# Reading an antibody interface with a Geotoga petraea protein

The target is a predicted nucleotidyltransferase from Geotoga petraea: MNKNIKNEIEKITNKIKDTENIKKIYLFGSYAYGNPNINSDIDLCIISDGNKRKIEIMNDIREKIGYSIDYPLDIIVYKPEEFIERANSKTSLENKISNNGVVIYEKRAS

The starting binder is an antibody Fv, made of heavy-chain and light-chain variable domains: VH: QVQLQESGPGLVKPSQTLSLTCSFSGFSLSLSRSIFGWIRQPSGKGLEWLAHIEYRDYKYYNPSLKSRLTISKDTSKNQVSLKITSVTAADTAVYFCAHRPYQDSSSDYWGQGTLVTVSS VL: DIQMTQSTSSLSASVGDRVTITCRASQSIDDKLNWYQQKPGKAVKLLIYYADKLASGVPSRFSGSGSGTDYTLTISSLQQEDFATYFCQQYDSSSLTFGQGTKLEIK

Predicted complex (target, then binder):
Amino acid sequence: MNKNIKNEIEKITNKIKDTENIKKIYLFGSYAYGNPNINSDIDLCIISDGNKRKIEIMNDIREKIGYSIDYPLDIIVYKPEEFIERANSKTSLENKISNNGVVIYEKRAS
Amino acid sequence: QVQLQESGPGLVKPSQTLSLTCSFSGFSLSLSRSIFGWIRQPSGKGLEWLAHIEYRDYKYYNPSLKSRLTISKDTSKNQVSLKITSVTAADTAVYFCAHRPYQDSSSDYWGQGTLVTVSS
Amino acid sequence: DIQMTQSTSSLSASVGDRVTITCRASQSIDDKLNWYQQKPGKAVKLLIYYADKLASGVPSRFSGSGSGTDYTLTISSLQQEDFATYFCQQYDSSSLTFGQGTKLEIK
């Protein structure tokens, strides 16, 4: 993974990890398990157990990250139980994220 | 080769909605992986960022103006637009559109600007 | 919002001079800083992006440096066409902000 991409992902993570009750963030897609090119998005899967609707959580995350992104960013938000349920299907995107995605943040269980 | 041209009403009365359009030539808005934005400059003053729209329609607004701003794009017309509601004399400025392509991060294209005067 | 401060509003210089223009951010912006040139009646032009990278088609006499909160634009040998107003601009936050500008005038 390119040094600039690693730095950008770390900055994004640091901006959002303590917000929206985020429990885990996966990197998926080209930068995790594919062959990224100049047209590739940074793909993030965010697991949040907050009480807001998923679309509200996603919008608030994008506002916190803001225009500071040098790369196009794609975000998918799941509630924990929803992600686990969808990941049970062997052909689902969630299964591929769970098995081949890179965990870039995980909140420590207390 | 890439050109941006702002178009606006020139004169707008207070309390009305200001509508601005940026037309692009030299590239296709529907095929571009870019960020498009609006910046303004009141006479003799600095530059103030207003809004950006990312190629997948993610939108970012200046927080101090967010309730009055709407940015949109129309790929069929190859245009990006900005609306500012409830204008006052403080909105009198030269309005610029700008474009930053991801494929060429070393480039940032601005239009020449269009003057909008808010007056009775 | 991240405030960008250009402490010098106006600077006089002669052709051939080395000129330095400074910009300070109210917090670290991680080199996410552009320098722009603005001349009356002309489109705004990007000179430097990501603090120290030369934009396409910009002469090599322009350079950027700095990190954290303190950034500089340097013109190594001033040319007649370089008399303009120069703005720094940060893009590390959701609210993009510009410095107030430094007007470079003929001495």

The site centers on the target loop from G66 to P72. Around it lie a second loop bearing I38, N39 and D41, the strand residues L73 and D74, and helical residues including K15, M58, R62 and E63. Numbering runs sequentially along each chain and follows no antibody scheme.

All structures and binding changes here are computed, with none measured at the bench. Each variant is built from and compared with the working design, the best one so far.

## The rim and the central loop

Problem: Is predicted binding tighter or looser after light-chain D92Y, in CDR-L3?

Solution: Neither, really, so the starting design stays. Light-chain D92 hydrogen-bonds through its backbone to target K15, while tyrosine rests against that lysine instead. Heavy-chain R56 also gains contact with target D74. The exchange appears roughly even.

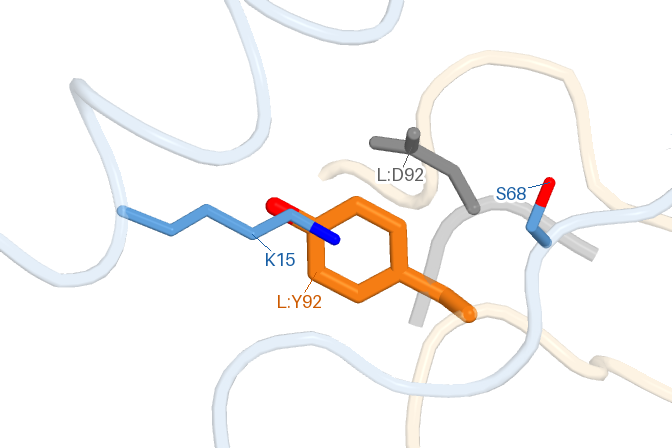
Light-chain D92Y, with the old side chain gray, the new one orange, and target K15 and S68 blue. Throughout, dashed lines are the polar contacts of just the one model drawn; some don't hold up in repeat predictions, and the text doesn't count them.

Problem: True or false: heavy-chain R33W and I35W together, in CDR-H1, make a weaker predicted binder.

Solution: True, it is predicted to become weaker. Heavy-chain R33 forms a salt bridge with target D41 and a hydrogen bond to the target N39 backbone, while heavy-chain I35 lies against target Y67. The variant cannot be placed reliably. Lost charge pairing or crowding could be responsible, and neither replacement can be singled out.

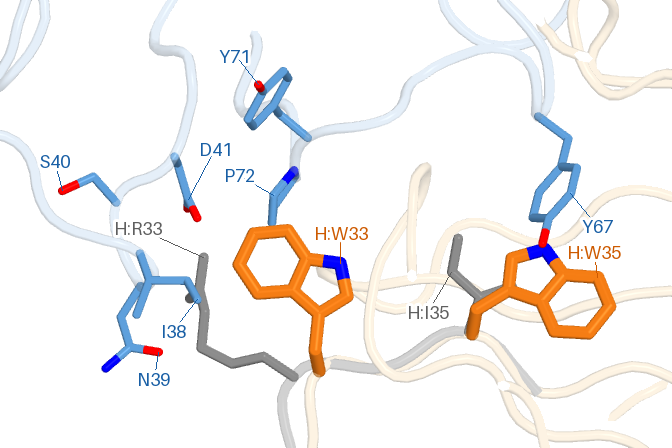
Heavy-chain R33W and I35W, overlaid on the earlier pose near target N39, D41 and Y67.

Problem: How would heavy-chain Y102T, in CDR-H3, change engagement with the target?

Solution: It weakens modelled engagement. The tyrosine ring lies across target D70, Y71 and P72. No dependable arrangement emerges for threonine, which is probably too small to cover that stretch.

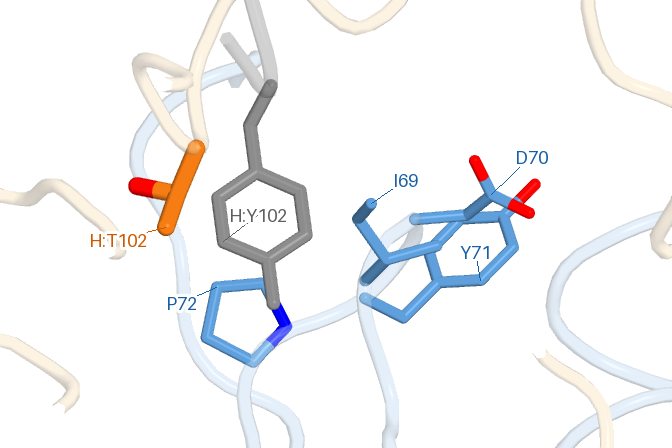
Heavy-chain Y102T beside target I69, D70, Y71 and P72.

## CDR-H2 and its charged neighbors

Problem: In what direction, if any, would heavy-chain Y58E move binding?

Solution: Downward, by prediction. The tyrosine both leans on and hydrogen-bonds to target R62. Glutamate could in principle pair with arginine, but the variant's placement is uncertain. A complementary charge seems a poor substitute for the ring's surface.

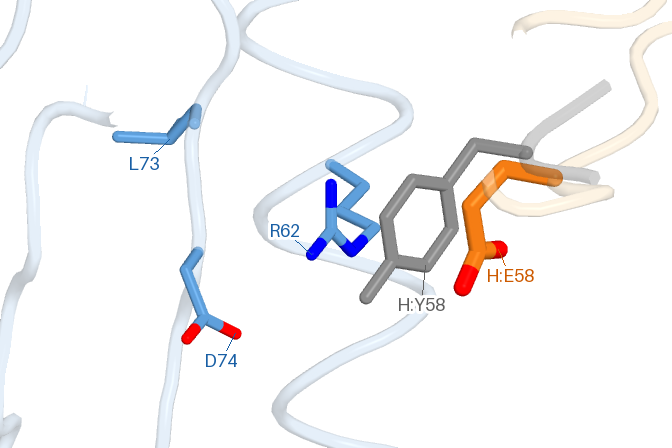
Heavy-chain Y58E with target R62, L73 and D74.

Problem: Describe the change in predicted affinity resulting from heavy-chain R56K.

Solution: Predicted affinity rises, and this variant becomes the working design. Arginine pairs with target D41 and hydrogen-bonds to the target L73 backbone, but sits near the like charge of target R62. Lysine forms salt bridges with target D41 and D74 without that close approach. Better charge placement plausibly outweighs losing both the backbone bond and a salt bridge between heavy-chain framework K66 and target E63.

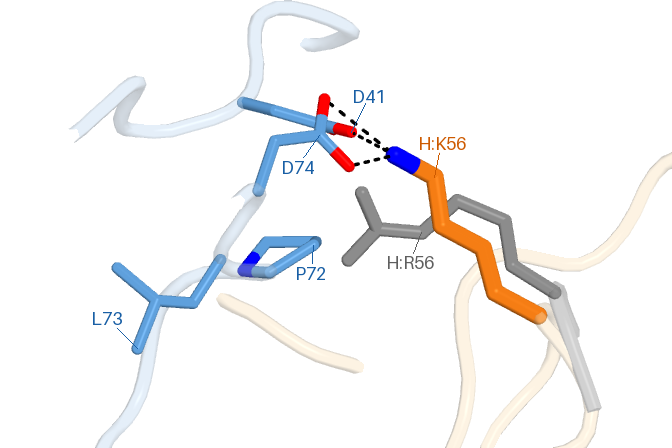
Heavy-chain R56K among target D41, P72, L73 and D74.

Problem: Is tighter or looser binding expected after heavy-chain K56T?

Solution: Much looser binding is expected, so lysine stays. The complex is too uncertain to read, but threonine is short and neutral and cannot reproduce the salt bridges to target D41 and D74. This acidic patch appears to need a positive charge with reach.

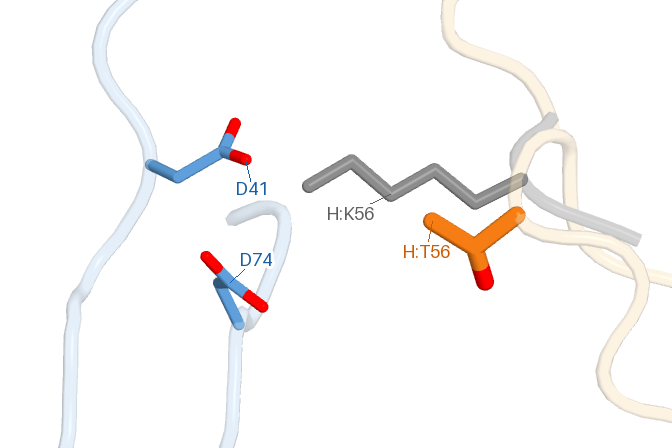
Heavy-chain K56T with target D41 and D74.

## Along the central loop and adjoining helix

Problem: True or false: heavy-chain R100K with Y102H, both in CDR-H3, weakens predicted binding.

Solution: True, and the predicted loss is large. Heavy-chain R100 hydrogen-bonds to the backbones of target Y67 and I69, contacts the Y67 side chain, and pairs with target D70. Heavy-chain Y102 covers target D70 through P72. The variant has no trustworthy fit. Lysine lacks arginine's broad bonding group and histidine has a smaller ring, so either may contribute.

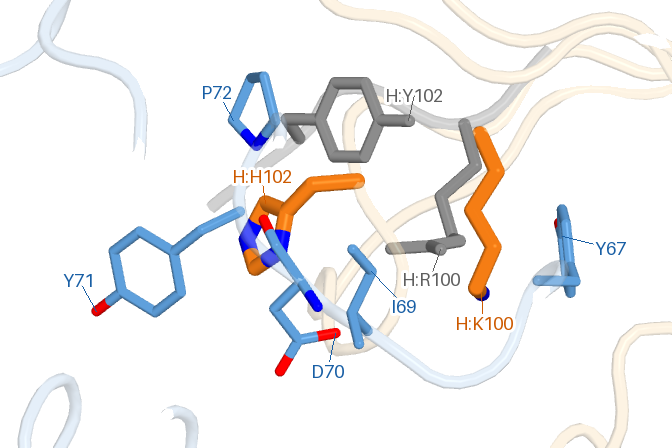
Heavy-chain R100K and Y102H, overlaid on the earlier pose beside target Y67 and I69 through P72.

Problem: How would heavy-chain Y58D in CDR-H2, with heavy-chain Q103Y in CDR-H3, change engagement?

Solution: The pair greatly weakens computed engagement. In the working design, heavy-chain Y58 lies against target M58 and R62, while heavy-chain Q103 touches target Y71 and shares a backbone hydrogen bond with target D70. The new contacts cannot be established. Losing the ring at position 58 would fit the Y58E result, but Q103Y may also cost something.

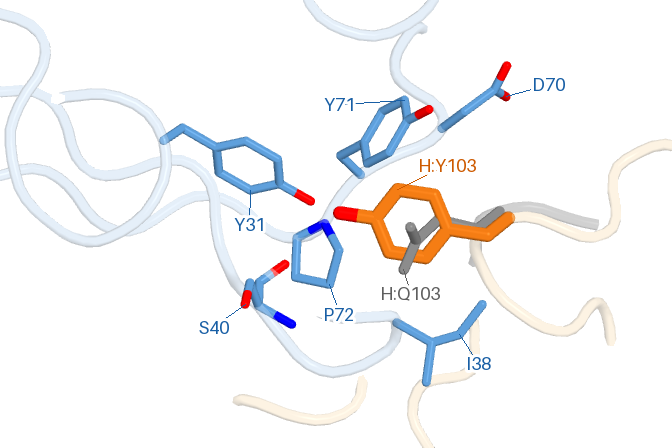
Heavy-chain Q103Y, overlaid on the earlier pose near target I38, D70 and Y71.

Problem: Which way, if any, would heavy-chain I35Y in CDR-H1 plus light-chain Y50R in CDR-L2 move binding?

Solution: Predicted binding stays about where it is, and neither replacement is kept. Heavy-chain Y35 meets target Y67, as isoleucine does. Light-chain Y50 packs against and hydrogen-bonds to target D70, which arginine only grazes.

Elsewhere, heavy-chain K66 regains its bridge to target E63 and light-chain Y91 meets target S68, while heavy-chain R100 loses a hydrogen bond to target Y67. These shifts may cancel.

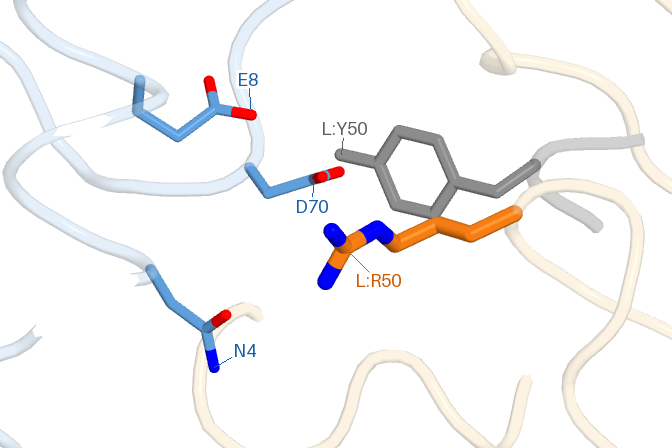
Light-chain Y50R with target N4, E8 and D70.

Problem: Describe what heavy-chain Y58G, in CDR-H2, does to predicted affinity.

Solution: Predicted affinity falls sharply, and no reliable complex is found. Glycine has no side chain to cover target M58 and R62 or bond to the latter, and it may loosen the binder's loop. Together with the acidic replacements, this suggests that the tyrosine's packing matters.

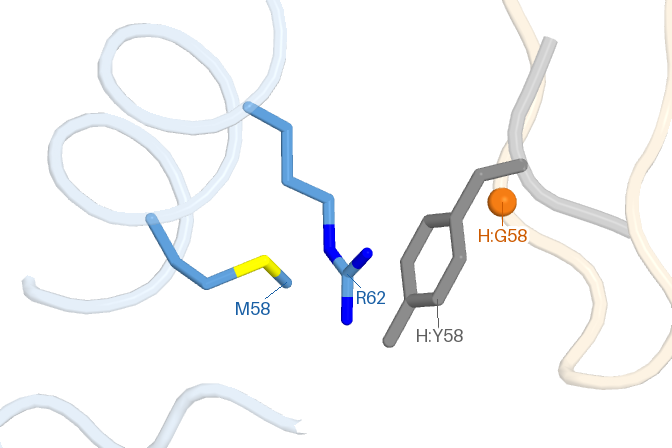
Heavy-chain Y58G beside target M58 and R62.

Problem: Is modelled binding tighter or looser after light-chain K32L, in CDR-L1?

Solution: It is modelled as tighter, and K32L joins heavy-chain R56K in the working design. Lysine hydrogen-bonds to the target S68 backbone, whereas leucine only brushes that residue. Heavy-chain Q103 gains a backbone hydrogen bond to target D70, and heavy-chain R100 loses a bond to target Y67. These contacts do not clearly explain the gain.

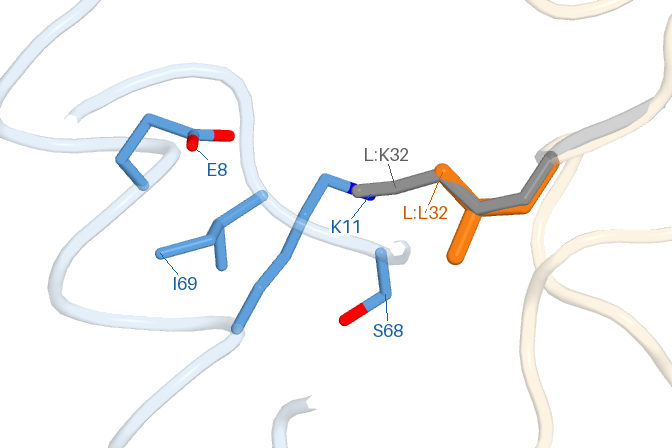
Light-chain K32L with target E8, K11, S68 and I69.

## CDR-H3 around target D70

Problem: True or false: heavy-chain Y102M makes a weaker predicted binder.

Solution: True, it is predicted to be far weaker. Methionine retains contact with target D70, Y71 and P72 and even reaches I69. Light-chain Y91 gains contact with target S68, but heavy-chain Q103 loses its recently gained bond to target D70. Touching more residues need not mean fitting better: a flat, rigid ring may support this region in a way a flexible chain cannot.

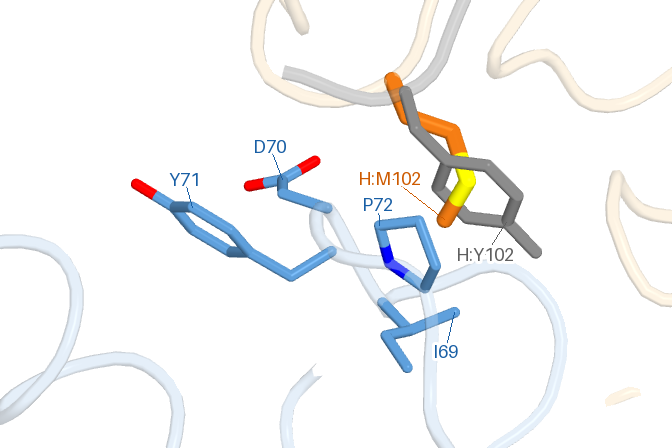
Heavy-chain Y102M against target I69, D70, Y71 and P72.

Problem: How would heavy-chain D104L alter engagement with the target?

Solution: It severely weakens predicted engagement. Aspartate makes only glancing contact with target D70, and the leucine variant cannot be positioned with confidence, so direct contacts leave the loss unexplained. The aspartate might help maintain the shape of CDR-H3.

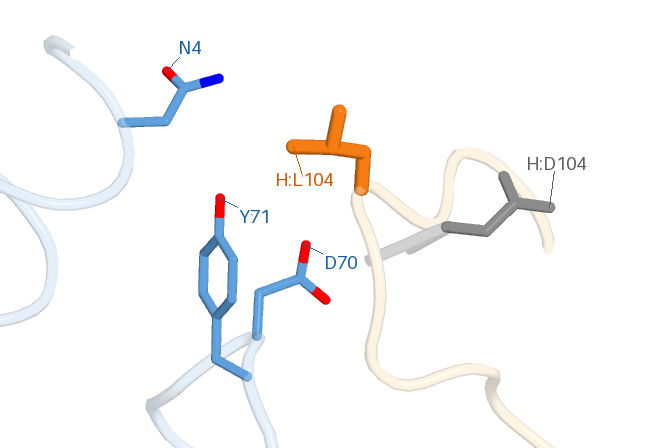
Heavy-chain D104L, overlaid on the earlier pose near target N4, D70 and Y71.

## The loops surrounding target Y67 and P72

Problem: In what direction, if any, would heavy-chain H52W, in CDR-H2, move binding?

Solution: In no clear direction; computed binding stays put, and the working design keeps histidine. Both rings rest against target Y67. Tryptophan extends to target G66 as well, apparently fitting without adding much by itself.

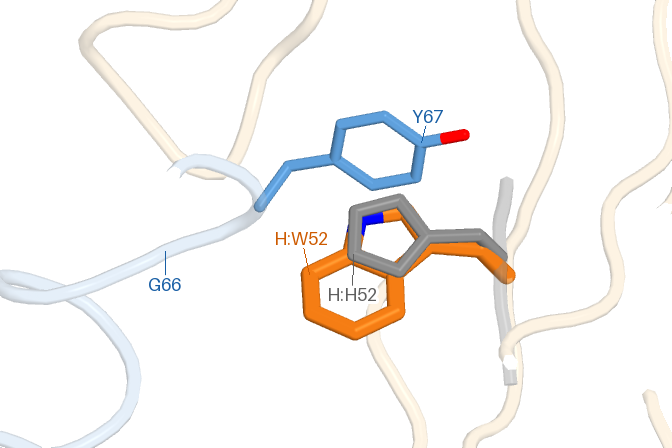
Heavy-chain H52W beside target G66 and Y67.

Problem: Describe the change in predicted affinity from heavy-chain P101T, in CDR-H3.

Solution: Predicted affinity falls. Proline scarcely reaches target D70, and threonine makes no consistent contact. However, heavy-chain R33 loses hydrogen bonds to the backbones of target I38 and S40, and heavy-chain Q103 loses a bond to target D70. New contacts from heavy-chain K66 to target E63 and light-chain Y91 to target S68 seem not to compensate. Proline's rigidity may keep its neighbors aligned.

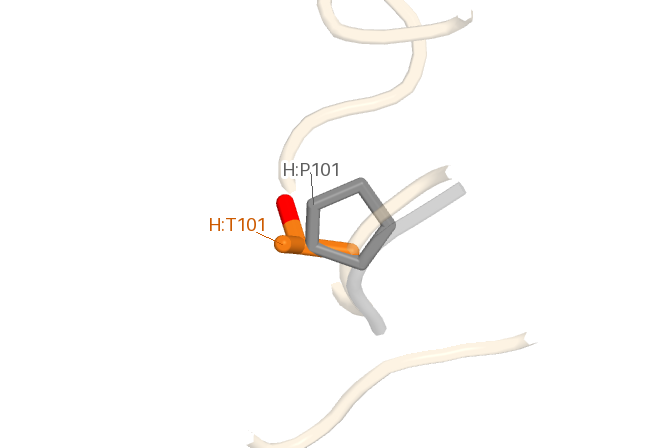
Heavy-chain P101T, with no target residue near enough to draw.

Problem: Is predicted binding tighter or looser after heavy-chain R33Q, in CDR-H1, together with heavy-chain H52W?

Solution: The prediction is tighter, and both enter the working design. Glutamine keeps arginine's hydrogen bond to the target I38 backbone and its contact with target P72, but gives up target N39, S40 and the D41 salt bridge. Tryptophan again covers target G66 and Y67.

Packing spreads as heavy-chain I35 and Y102 reach target I69 and heavy-chain K56 meets target P72. Meanwhile, heavy-chain Y55 loses its hydrogen bond to target D41, heavy-chain K56 its bridge to target D74, and heavy-chain Q103 its backbone-to-backbone bond with target D70. Closer packing may outweigh these polar losses. Because H52W alone changes little, R33Q appears necessary for the gain, though it may depend on the tryptophan.

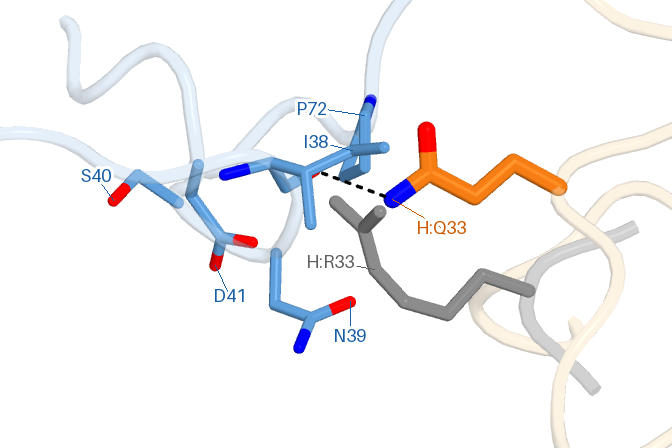
Heavy-chain R33Q with target I38, N39, S40, D41 and P72.

Problem: True or false: light-chain Y91W, in CDR-L3, weakens modelled binding.

Solution: True, modelled binding becomes far weaker, so tyrosine stays. Either ring contacts target Y67 and S68. With tryptophan, however, light-chain S93 and S94 lose their backbone hydrogen bonds to target Y67 and E63, respectively, and heavy-chain Q103 loses packing against target D70. The larger ring may displace CDR-L3, at a cost that the restored bridge from heavy-chain K56 to target D74 does not repay.

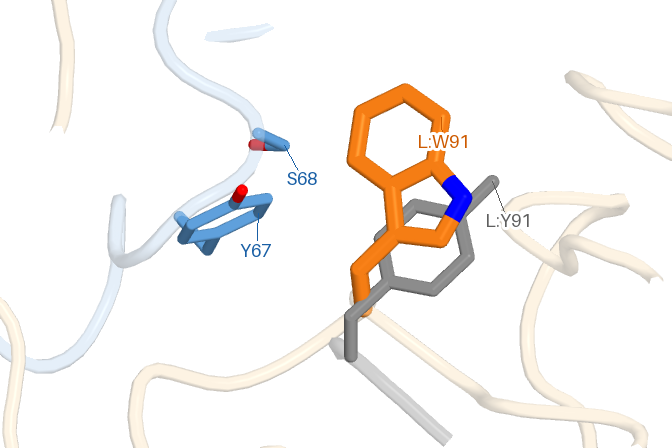
Light-chain Y91W beside target Y67 and S68.

## The whole interface

The best design carries heavy-chain R33Q, H52W and R56K with light-chain K32L. It is predicted to bind far better than the start, and its interface is modelled with confidence.

Its sequence is: VH: QVQLQESGPGLVKPSQTLSLTCSFSGFSLSLSQSIFGWIRQPSGKGLEWLAWIEYKDYKYYNPSLKSRLTISKDTSKNQVSLKITSVTAADTAVYFCAHRPYQDSSSDYWGQGTLVTVSS VL: DIQMTQSTSSLSASVGDRVTITCRASQSIDDLLNWYQQKPGKAVKLLIYYADKLASGVPSRFSGSGSGTDYTLTISSLQQEDFATYFCQQYDSSSLTFGQGTKLEIK

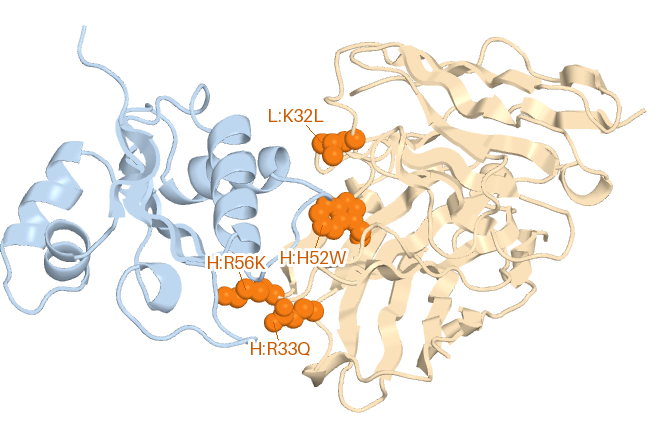
The final complex, with the target pale blue, the binder pale orange, and side chains that differ from the start as orange spheres.

The predictions favor a binder that wraps the target's G66 to P72 loop. Heavy-chain R100 supplies backbone hydrogen bonds and a charge partner for target D70, heavy-chain Y102 lays a ring across target I69 through P72, and heavy-chain Q103 bonds to target D70 and Y71. Nonpolar and aromatic side chains at heavy-chain 35 and 52 and light-chain 91 and 96 surround target Y67.

On the flanks, the predictions favor tyrosine at heavy-chain 58 against target M58 and R62, lysine at heavy-chain 56 facing target D41, and leucine over lysine at light-chain 32. They also favor glutamine at heavy-chain 33 when paired with tryptophan at 52.

They argue against removing the tyrosine at heavy-chain 58 or 102, putting a short neutral residue at heavy-chain 56, or enlarging light-chain Y91. They likewise favor preserving heavy-chain P101 and D104, which hardly touch the target but may shape the loop that does.